Mutating a nanobody against ComF operon protein 3

The target was ComF operon protein 3 from Haloplasma contractile: MTMQLNCLFCNKHMNQRIRWVNLFSIKQDVICVNCKSKLERINGGCIRCNKKTDQDICPDCKYWIHHPKTRDIPLQNKSLYHYNDLAKLIMERVKFKGDCKLLDAFKRDVNEFFEMNFSPLNYVIIPTPITEERLYERGFNQAAYLIRDLPYEQQNIFIKISNEKQSKKDKWERLTLKKQFSIDNTIKLSDKKVILVDDLYTTGSTIHNMARELMSNGYQKEICSFTLFRG

The starting nanobody, numbered sequentially along its chain, was: EVQLAESGGGLVEPGGSLRLSCAASGRTFGNYNMGWGRQAPGKQRELVATIYFAGGTDYVDSVKGRFTISRDNAKNTVYLQMNSLKPEDTAVYYCNARDVLRIKRGATSWGQGTQVTVSS

The two are predicted to dock like this:
């Protein structure tokens, strides 16, 4: 049986040889060698967020560790890939054309990262929520899709707030730290250490606001976060 | 690449204690999972303790409760506190570093080793 496949990223035709291993498994190459080579794996960087930098801690993270509302958050973020031009195109297709299959290109690397870095007995994974409106339009939550097959306990405890109508509070708080999330009170938070998951880390605002909400609800352990891309 | 230098080995009586240190070169020490392996005469090297970048630890059963791994990211140093030492703990102890983002075989570094001898 011969299948002709197009690269999920660039749509270039790919020839795949059928072998007995492929016949008895669902493993197939989904991206061509050229596109795979354009994915830029992160190597080092800021120890807190993986931003490319010559410093141990980047300026973005220095902001967070000195800000009164975030300085006590014990957070570390790791990301797999730089948010380069190819990554931007991929995420545009995922978010605006609902092309969730593109994320399958990263499944092996995501699984290996979690398996190699987190002891499986002590962590719960919590994906960034999506509003009901966005879920209807897009058809899936991309953060939840990334982790769907991981063998860890997973909780969907966050509710994303679609607007903030009642606040005339301090302009600085509105510009830097907004209430973006609440915790679903019907879910008991796990006793395990938390790994927050999102698709992209840019300034860290989303992850820090999720972490603040956890801590305001009694969570006091370390917080790790994982994103596919670092912008 | 990270370079690793172990120290603190020596001769100790059964029931005694030693503390091993491993100094790592590099600005990105916090991006490594660190560990200690050991190789006894005539045996294969075994990883006996790991401390992950996020602070979790793993131990082989033979050292649980006796050995404690720790790290100081500010000093780029990982430690192994070894208590209640037994003759079976006699080995060359090696520091180990694995890049948390590069999960393939080439991401692992080992030090030169330090001898620990437990005998009366």
């Amino acid at each position: 049986m011969t299948m002709q496949l197009n690269c999920l990223f660039c749509n270039k035709h790919m020839n795949q040889r059928i072998r007995w291993v492929n016949l008895f498994s669902i493993k197939q190459d989904v991206i061509c060698v050229n596109c795979k080579s354009k994915l830029e794996r992160i190597n080092g960087g800021c120890i807190r967020c993986n931003k490319k930098t010559d410093q141990d801690i980047c300026p973005d993270c220095k902001y967070w560790i000195h800000h009164p509302k975030t300085r006590d958050i014990p957070l570390q973020n790791k990301s797999l890939y730089h948010y380069n031009d190819l990554a931007k195109l991929i995420m545009e297709r995922v978010k605006f054309k609902g092309d969730c299959k593109l994320l399958d290109a990263f499944k092996r690397d995501v699984n290996e990262f979690f398996e190699m870095n987190f002891s499986p007995l002590n962590y719960v994974i919590i994906p960034t929520p999506i509003t009901e409106e966005r879920l209807y339009e897009r058809g899936f939550n991309q953060a939840a899709y990334l982790i769907r097959d991981l063998p860890y306990e997973q909780q969907n405890i966050f509710i994303k707030i679609s607007n903030e109508k009642q606040s005339k509070k301090d302009k600085w708080e509105r510009l830097t730290l907004k209430k973006q999330f609440s915790i679903d009170n019907t879910i008991k938070l796990s006793d395990k250490k938390v790994i927050l998951v999102d698709d992209l880390y840019t300034t860290g605002s989303t992850i820090h606001n999720m972490a603040r909400e956890l801590m305001s609800n009694g969570y006091q352990k370390e917080i790790c976060s994982f994103t596919l891309f670092r912008g | 690449e990270v370079q690793l230098a172990e120290s603190g080995g020596g001769l100790v009586e059964p029931g005694g204690s030693l503390r091993l240190s491993c100094a790592a070169s590099g600005r990105t020490f916090g991006n490594y999972n660190m560990g200690w392996g050991r190789q006894a005469p005539g045996k294969q090297r075994e990883l006996v303790a790991t401390i992950y970048f996020a602070g979790g630890t793993d131990y082989v059963d033979s050292v649980k409760g006796r050995f404690t791994i720790s790290r100081d990211n500010a000093k780029n140093t990982v430690y192994l506190q070894m208590n209640s030492l037994k003759p079976e703990d006699t080995a060359v102890y090696y520091c180990n570093a694995r890049d948390v983002l590069r999960i393939k075989r080439g991401a692992t570094s080992w030090g030169q080793g330090t001898q620990v001898t437990v005998s009366s």

All structures and outcomes here were predicted by computer, and none was tested by experiment.

Trial 1. The mutation L101A shortened a CDR3 leucine that rested against the target's I42 and F113 and made a backbone hydrogen bond to its R41. Predicted affinity stayed about the same, and the starting design remained the current lead. Alanine gave up the side-chain packing but kept the hydrogen bond, which suggested that the backbone mattered more here.

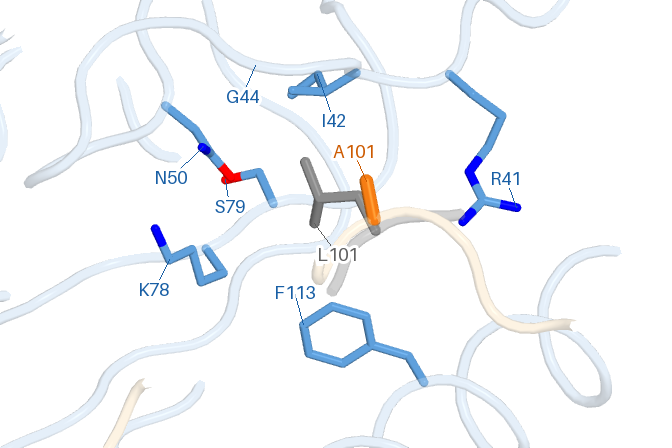
L101A is shown near the target's R41, I42 and F113, with the old side chain gray, the new one orange and target residues blue. The close-ups each come from a single predicted structure, whose polar contacts are dashed; only those that persist from model to model count as bonds in the text.

Trial 2. In CDR2, Y52N replaced a tyrosine that lay against the target's N117. The design came out behind in the prediction. Asparagine formed hydrogen bonds to the target's Y123 and N117 backbone, but these apparently could not make up for the broad surface of the ring.

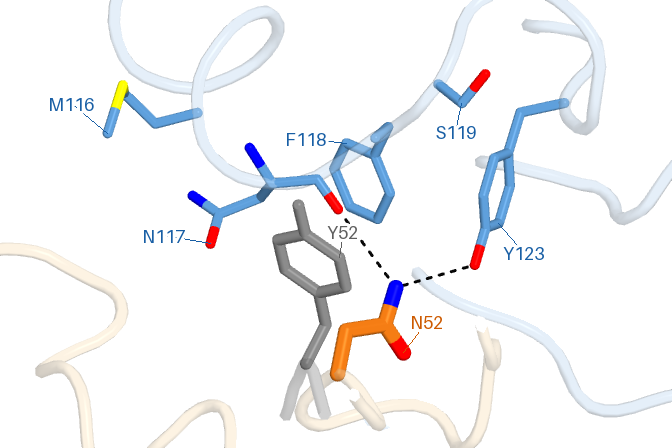
Y52N is shown with the target's N117, F118 and Y123.

Trial 3. N31Y and F53T came together. The binder's N31, in CDR1, hydrogen-bonded to the target's K78 and G45 backbone. Its F53, in CDR2, packed against the target's K78, N117 and F118 and made a backbone hydrogen bond to Q76. The modelled interface deteriorated severely, leaving no reliable binding arrangement. Crowding a small polar site or removing a well-packed ring could each have been responsible.

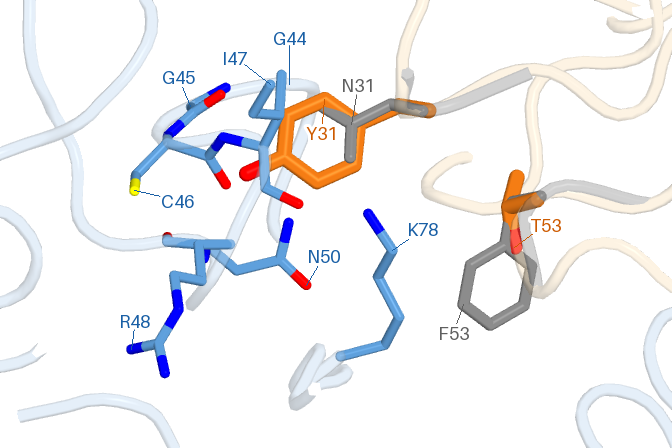
N31Y and F53T are laid onto the earlier design's pose, near the target's G45, I47 and K78.

Trial 4. G55S altered a CDR2 glycine with no consistent target contact, and I103L reshaped a CDR3 side chain lying on E112, F113 and M116 of a target helix. The pair was expected to help, and this became the current lead. Serine only grazed the target's K193 and E222, while leucine settled against its R41, D109 and E112. The binder's N31 also gained packing on the target's I47, and its V100 on F113. A better seating of the loops may explain the gain, though neither mutation could be credited alone.

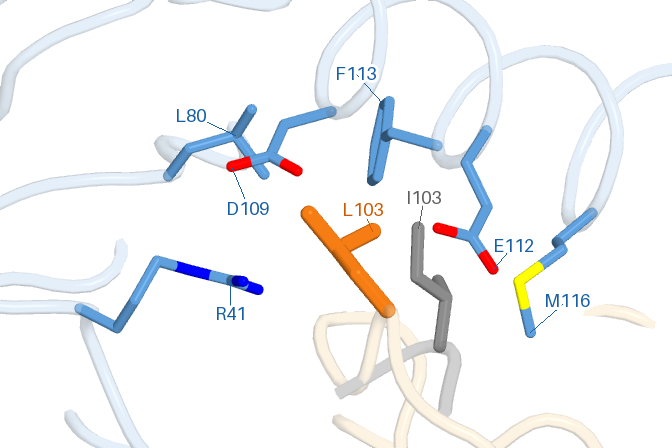
I103L is shown with the target's R41, D109, E112, F113 and M116.

Trial 5. V100I enlarged a CDR3 valine that touched the target's K78 and F113 and hydrogen-bonded through its backbone to N117. Predicted affinity decreased. Isoleucine kept that bond but packed on K78 and N117, leaving F113. The binder's L101 lost F113 too, and its N31 lost the bond to the target's G45. One extra carbon seemed enough to disturb a snug fit.

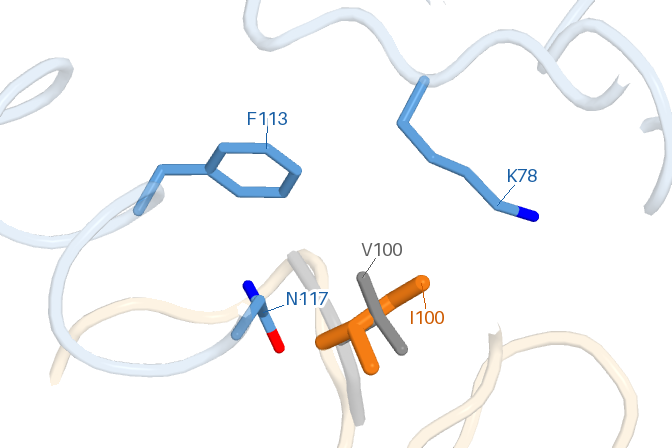
V100I is shown with the target's K78, F113 and N117.

Trial 6. L103V trimmed the leucine that sat against the target's R41, D109 and E112. The prediction was essentially unchanged, so leucine stayed. Valine leaned on the target's M116 instead, and the binder's V100 lost its contact with F113. This stretch of helix appeared to offer more than one resting place for an aliphatic side chain.

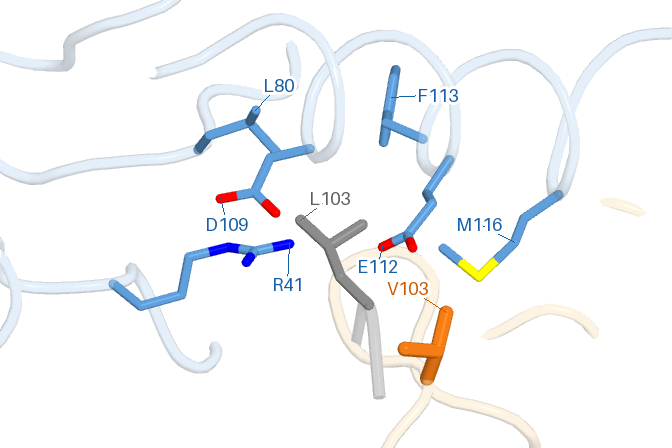
L103V is shown with the target's R41, D109, E112 and M116.

Trial 7. N31M replaced the asparagine that hydrogen-bonded to the target's G45 and K78 and touched its I47. This was expected to hurt badly, and the model could no longer place the binder with confidence. Asparagine's compact amide can both donate and accept hydrogen bonds, a role methionine cannot fill. Losing it could also account for the result with tyrosine in trial 3.

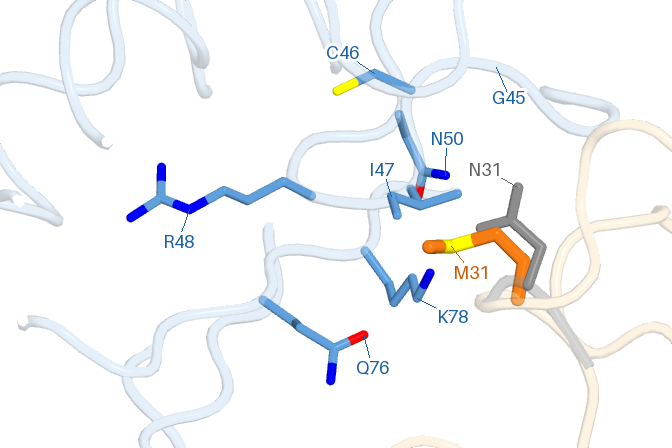
N31M is laid onto the earlier design's pose, beside the target's G45, I47 and K78.

Trial 8. N33S shortened a CDR1 residue hydrogen-bonded to the target's N117, while L103Q put a polar amide where leucine packed on the target's R41, D109 and E112. The variant came out far behind in the prediction, with no dependable model of the complex. Serine may have been too short to reach N117, or glutamine a poor substitute for nonpolar packing.

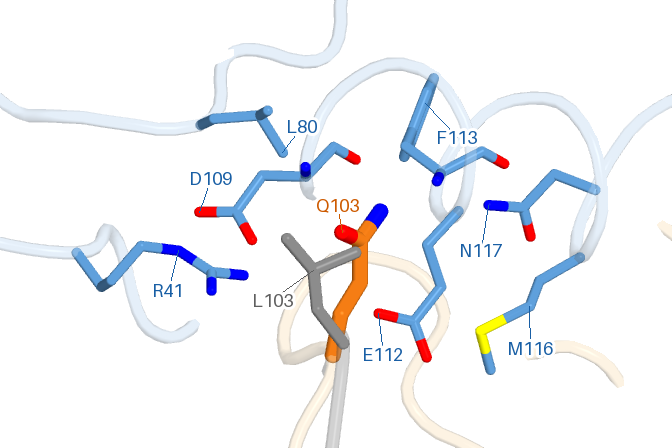
L103Q is laid onto the earlier design's pose, near the target's R41, D109 and E112.

Trial 9. Y52L exchanged the tyrosine resting on the target's N117 for leucine. The design was predicted to bind much more weakly, and its placement became uncertain. Taken with the asparagine of trial 2, this suggested that neither polarity nor hydrophobicity alone was enough, and that the flat ring of tyrosine suited this surface.

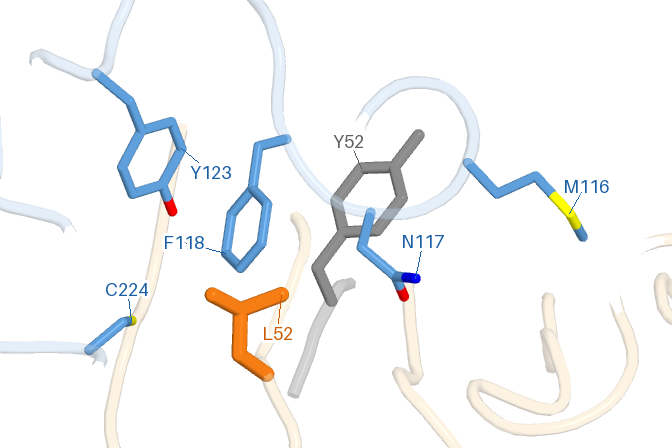
Y52L is shown with the target's N117, F118 and Y123.

Trial 10. L101A and L103V were combined, shortening one leucine that packed on the target's I42 and F113 and another that lay on its R41, D109 and E112. The modelled interface deteriorated. Alanine retained only the backbone bond to R41, and valine touched the target's E112 and M116. Each mutation had been neutral in an earlier trial, so together they perhaps took too much nonpolar surface from CDR3.

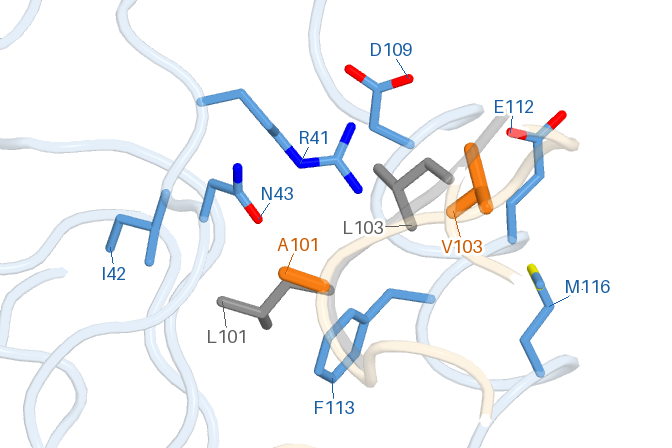
L101A and L103V are shown with the target's R41, I42, E112, F113 and M116.

Trial 11. A54W and R102Y introduced rings at two lightly engaged positions. In CDR2, A54 had skimmed the target's F118, Y123, K193 and C224, and in CDR3, R102 had brushed its N43 and M116. Predicted affinity fell. Tryptophan packed on F118, Y123 and C224 and hydrogen-bonded to the target's N117 backbone, while tyrosine made only glancing contact with its R41 and N43. The added contacts did not explain the loss, and neither mutation could be singled out.

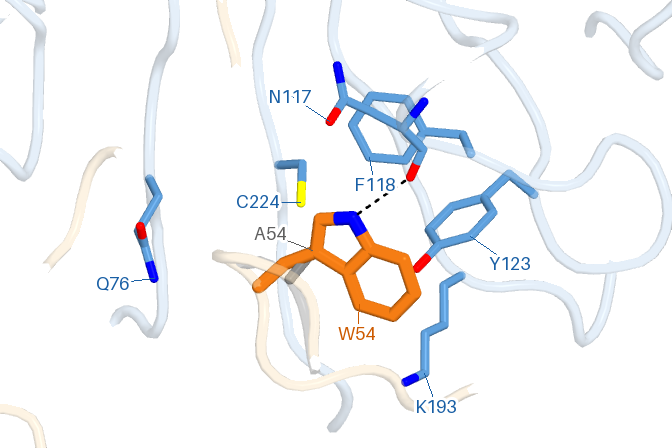
A54W is shown with the target's N117, F118, Y123 and C224.

Trial 12. F53Q removed the ring packed against the target's K78 and F118, and R98I removed a CDR3 arginine that lay along the target's M116 and hydrogen-bonded to its backbone. The pair was expected to hurt greatly, and no trustworthy pose emerged. Glutamine lacks an aromatic face and isoleucine's side chain cannot donate a hydrogen bond, so either loss was a plausible cause.

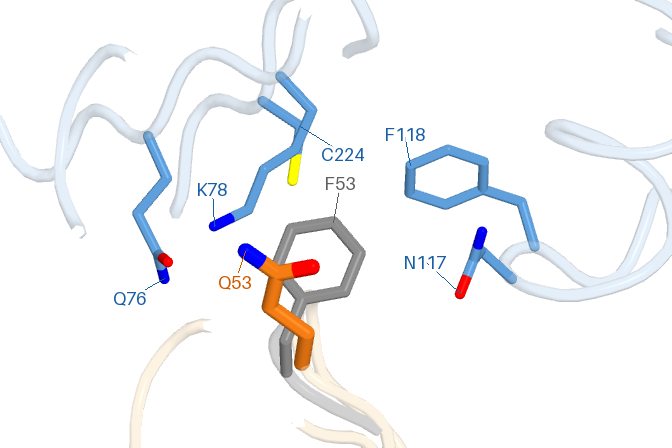
F53Q is laid onto the earlier design's pose, among the target's Q76, K78, N117 and F118.

Trial 13. S55K put a long, positive side chain in place of the serine just within reach of the target's K193 and E222. The variant was predicted to bind more weakly. Lysine hardly met E222 and formed no salt bridge. Repulsion from K193 was possible, but the contacts gave no clear reason.

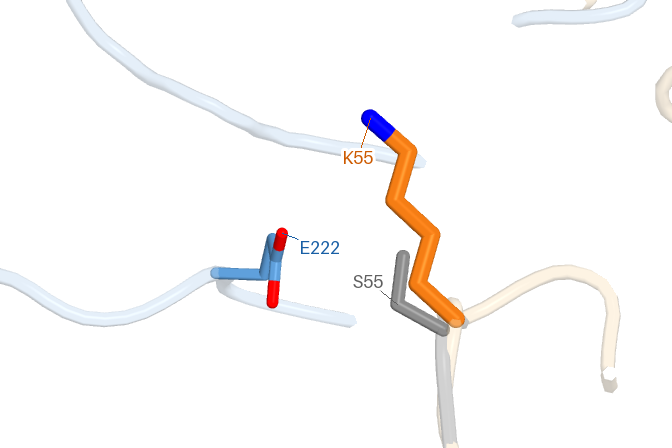
S55K is shown with the target's E222.

Trial 14. R27I was paired with L101A. In CDR1, R27 had begun with a salt bridge to the target's D56 but had no stable contact in the current lead, while L101 still packed on the target's I42 and F113. Predicted affinity increased, and the variant became the current lead. Isoleucine made no lasting contact either, and alanine kept the backbone bond to the target's R41. Packing on the target's N117 passed from the binder's F53 to its V100. L101A had been neutral in the starting design, which hinted at a role for R27I, but that mutation was never tried alone.

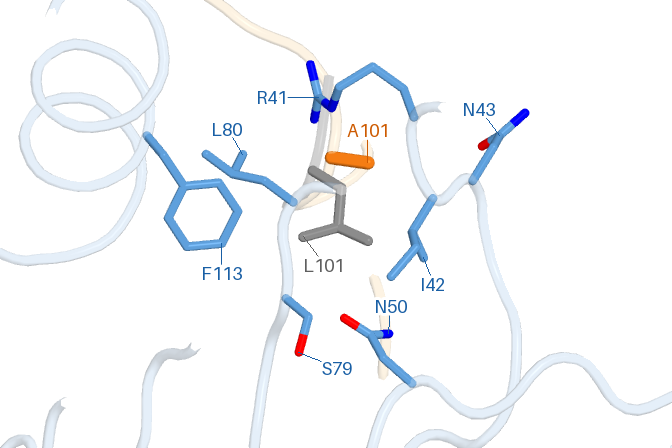
L101A is shown with the target's R41, I42 and F113.

Trial 15. R102L replaced a CDR3 arginine that only brushed the target's M116. The modelled interface improved, and this mutation was carried into the current lead. Leucine touched M116 just as lightly, and the binder's V100 lost its packing on the target's N117, so the contacts did not explain the gain. An indirect effect on the loop's shape or charge was possible.

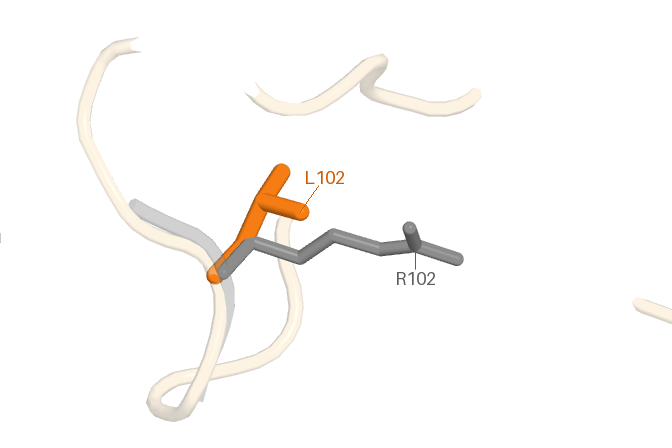
R102L is shown with no target residue close enough to be drawn.

Trial 16. G30H added a side chain to a CDR1 glycine at the fringe of the target's I47, Q76 and K78, and L102T replaced the leucine skimming its M116. Predicted affinity decreased sharply. Threonine remained peripheral, and histidine packed on I47, while the binder's N31 lost both I47 and its bond to the target's G45. Histidine may have displaced its neighbor, although a contribution from threonine could not be excluded.

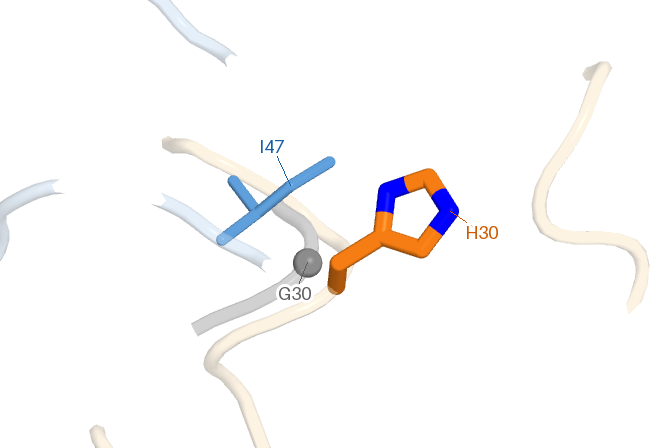
G30H is shown with the target's I47.

Trial 17. G30R placed arginine at that same glycine, and F53Y added a hydroxyl to the ring packed on the target's Q76, K78 and F118. The design fell far behind in the prediction, without a confident placement on the target. Arginine may have crowded CDR1 or been repelled by K78, or the hydroxyl may have lacked room.

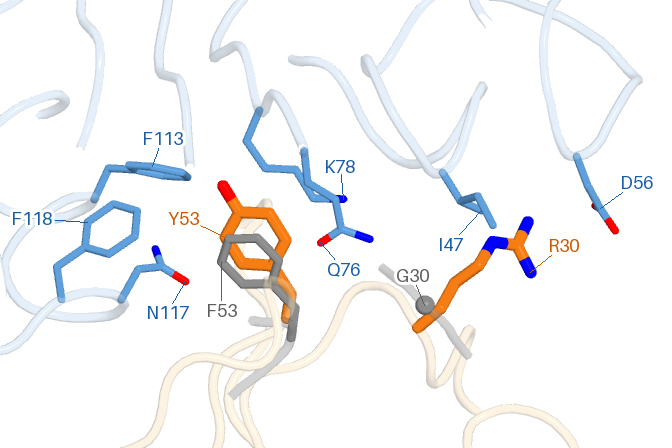
G30R and F53Y are shown with the target's I47, Q76, K78 and F118.

The best design overall came from trial 15 and carried R27I, G55S, L101A, R102L and I103L. It was predicted to bind much more tightly than the starting nanobody, with a confidently modelled interface.

Its sequence was: EVQLAESGGGLVEPGGSLRLSCAASGITFGNYNMGWGRQAPGKQRELVATIYFASGTDYVDSVKGRFTISRDNAKNTVYLQMNSLKPEDTAVYYCNARDVALLKRGATSWGQGTQVTVSS

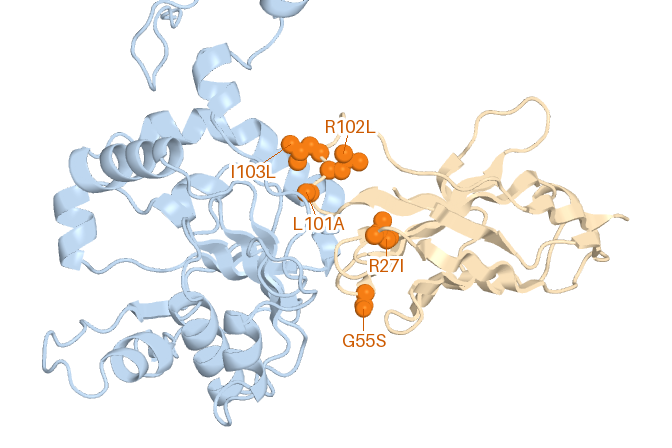
The whole final complex is shown with the target pale blue, the binder pale orange and the side chains that differ from the start as orange spheres.

Against this target, the predictions favored a conserved core gripping the region around its K78, F113, M116, N117 and F118. The binder did best with a small amide at 31, bridging the target's G45 and K78, tyrosine at 52 against N117, and a compact valine at 100. The binder's N33 hydrogen-bonded to N117, its F53 packed on K78 and F118, and its R98 held M116. These three looked worth keeping, though each was changed only alongside another residue.

In CDR3, the predictions favored an aliphatic side chain at 103 against the target helix and leucine over arginine at 102. Alanine sufficed at 101, where the backbone bound the target's R41, but shortening 101 and 103 together was unfavorable. At the edges, the binder's D58 hydrogen-bonded to the target's S119, its K104 formed a salt bridge with E115, and its R105 sat near the like-charged R108, though none was varied.

The predictions argued against replacing the binder's N31 or Y52, enlarging V100 or putting lysine at 55, and less certainly against bulk at 30 or 54. They favored preserving the core's fit and hydrogen bonds while adjusting the residues around it, since extra contacts alone were no guarantee of tighter predicted binding.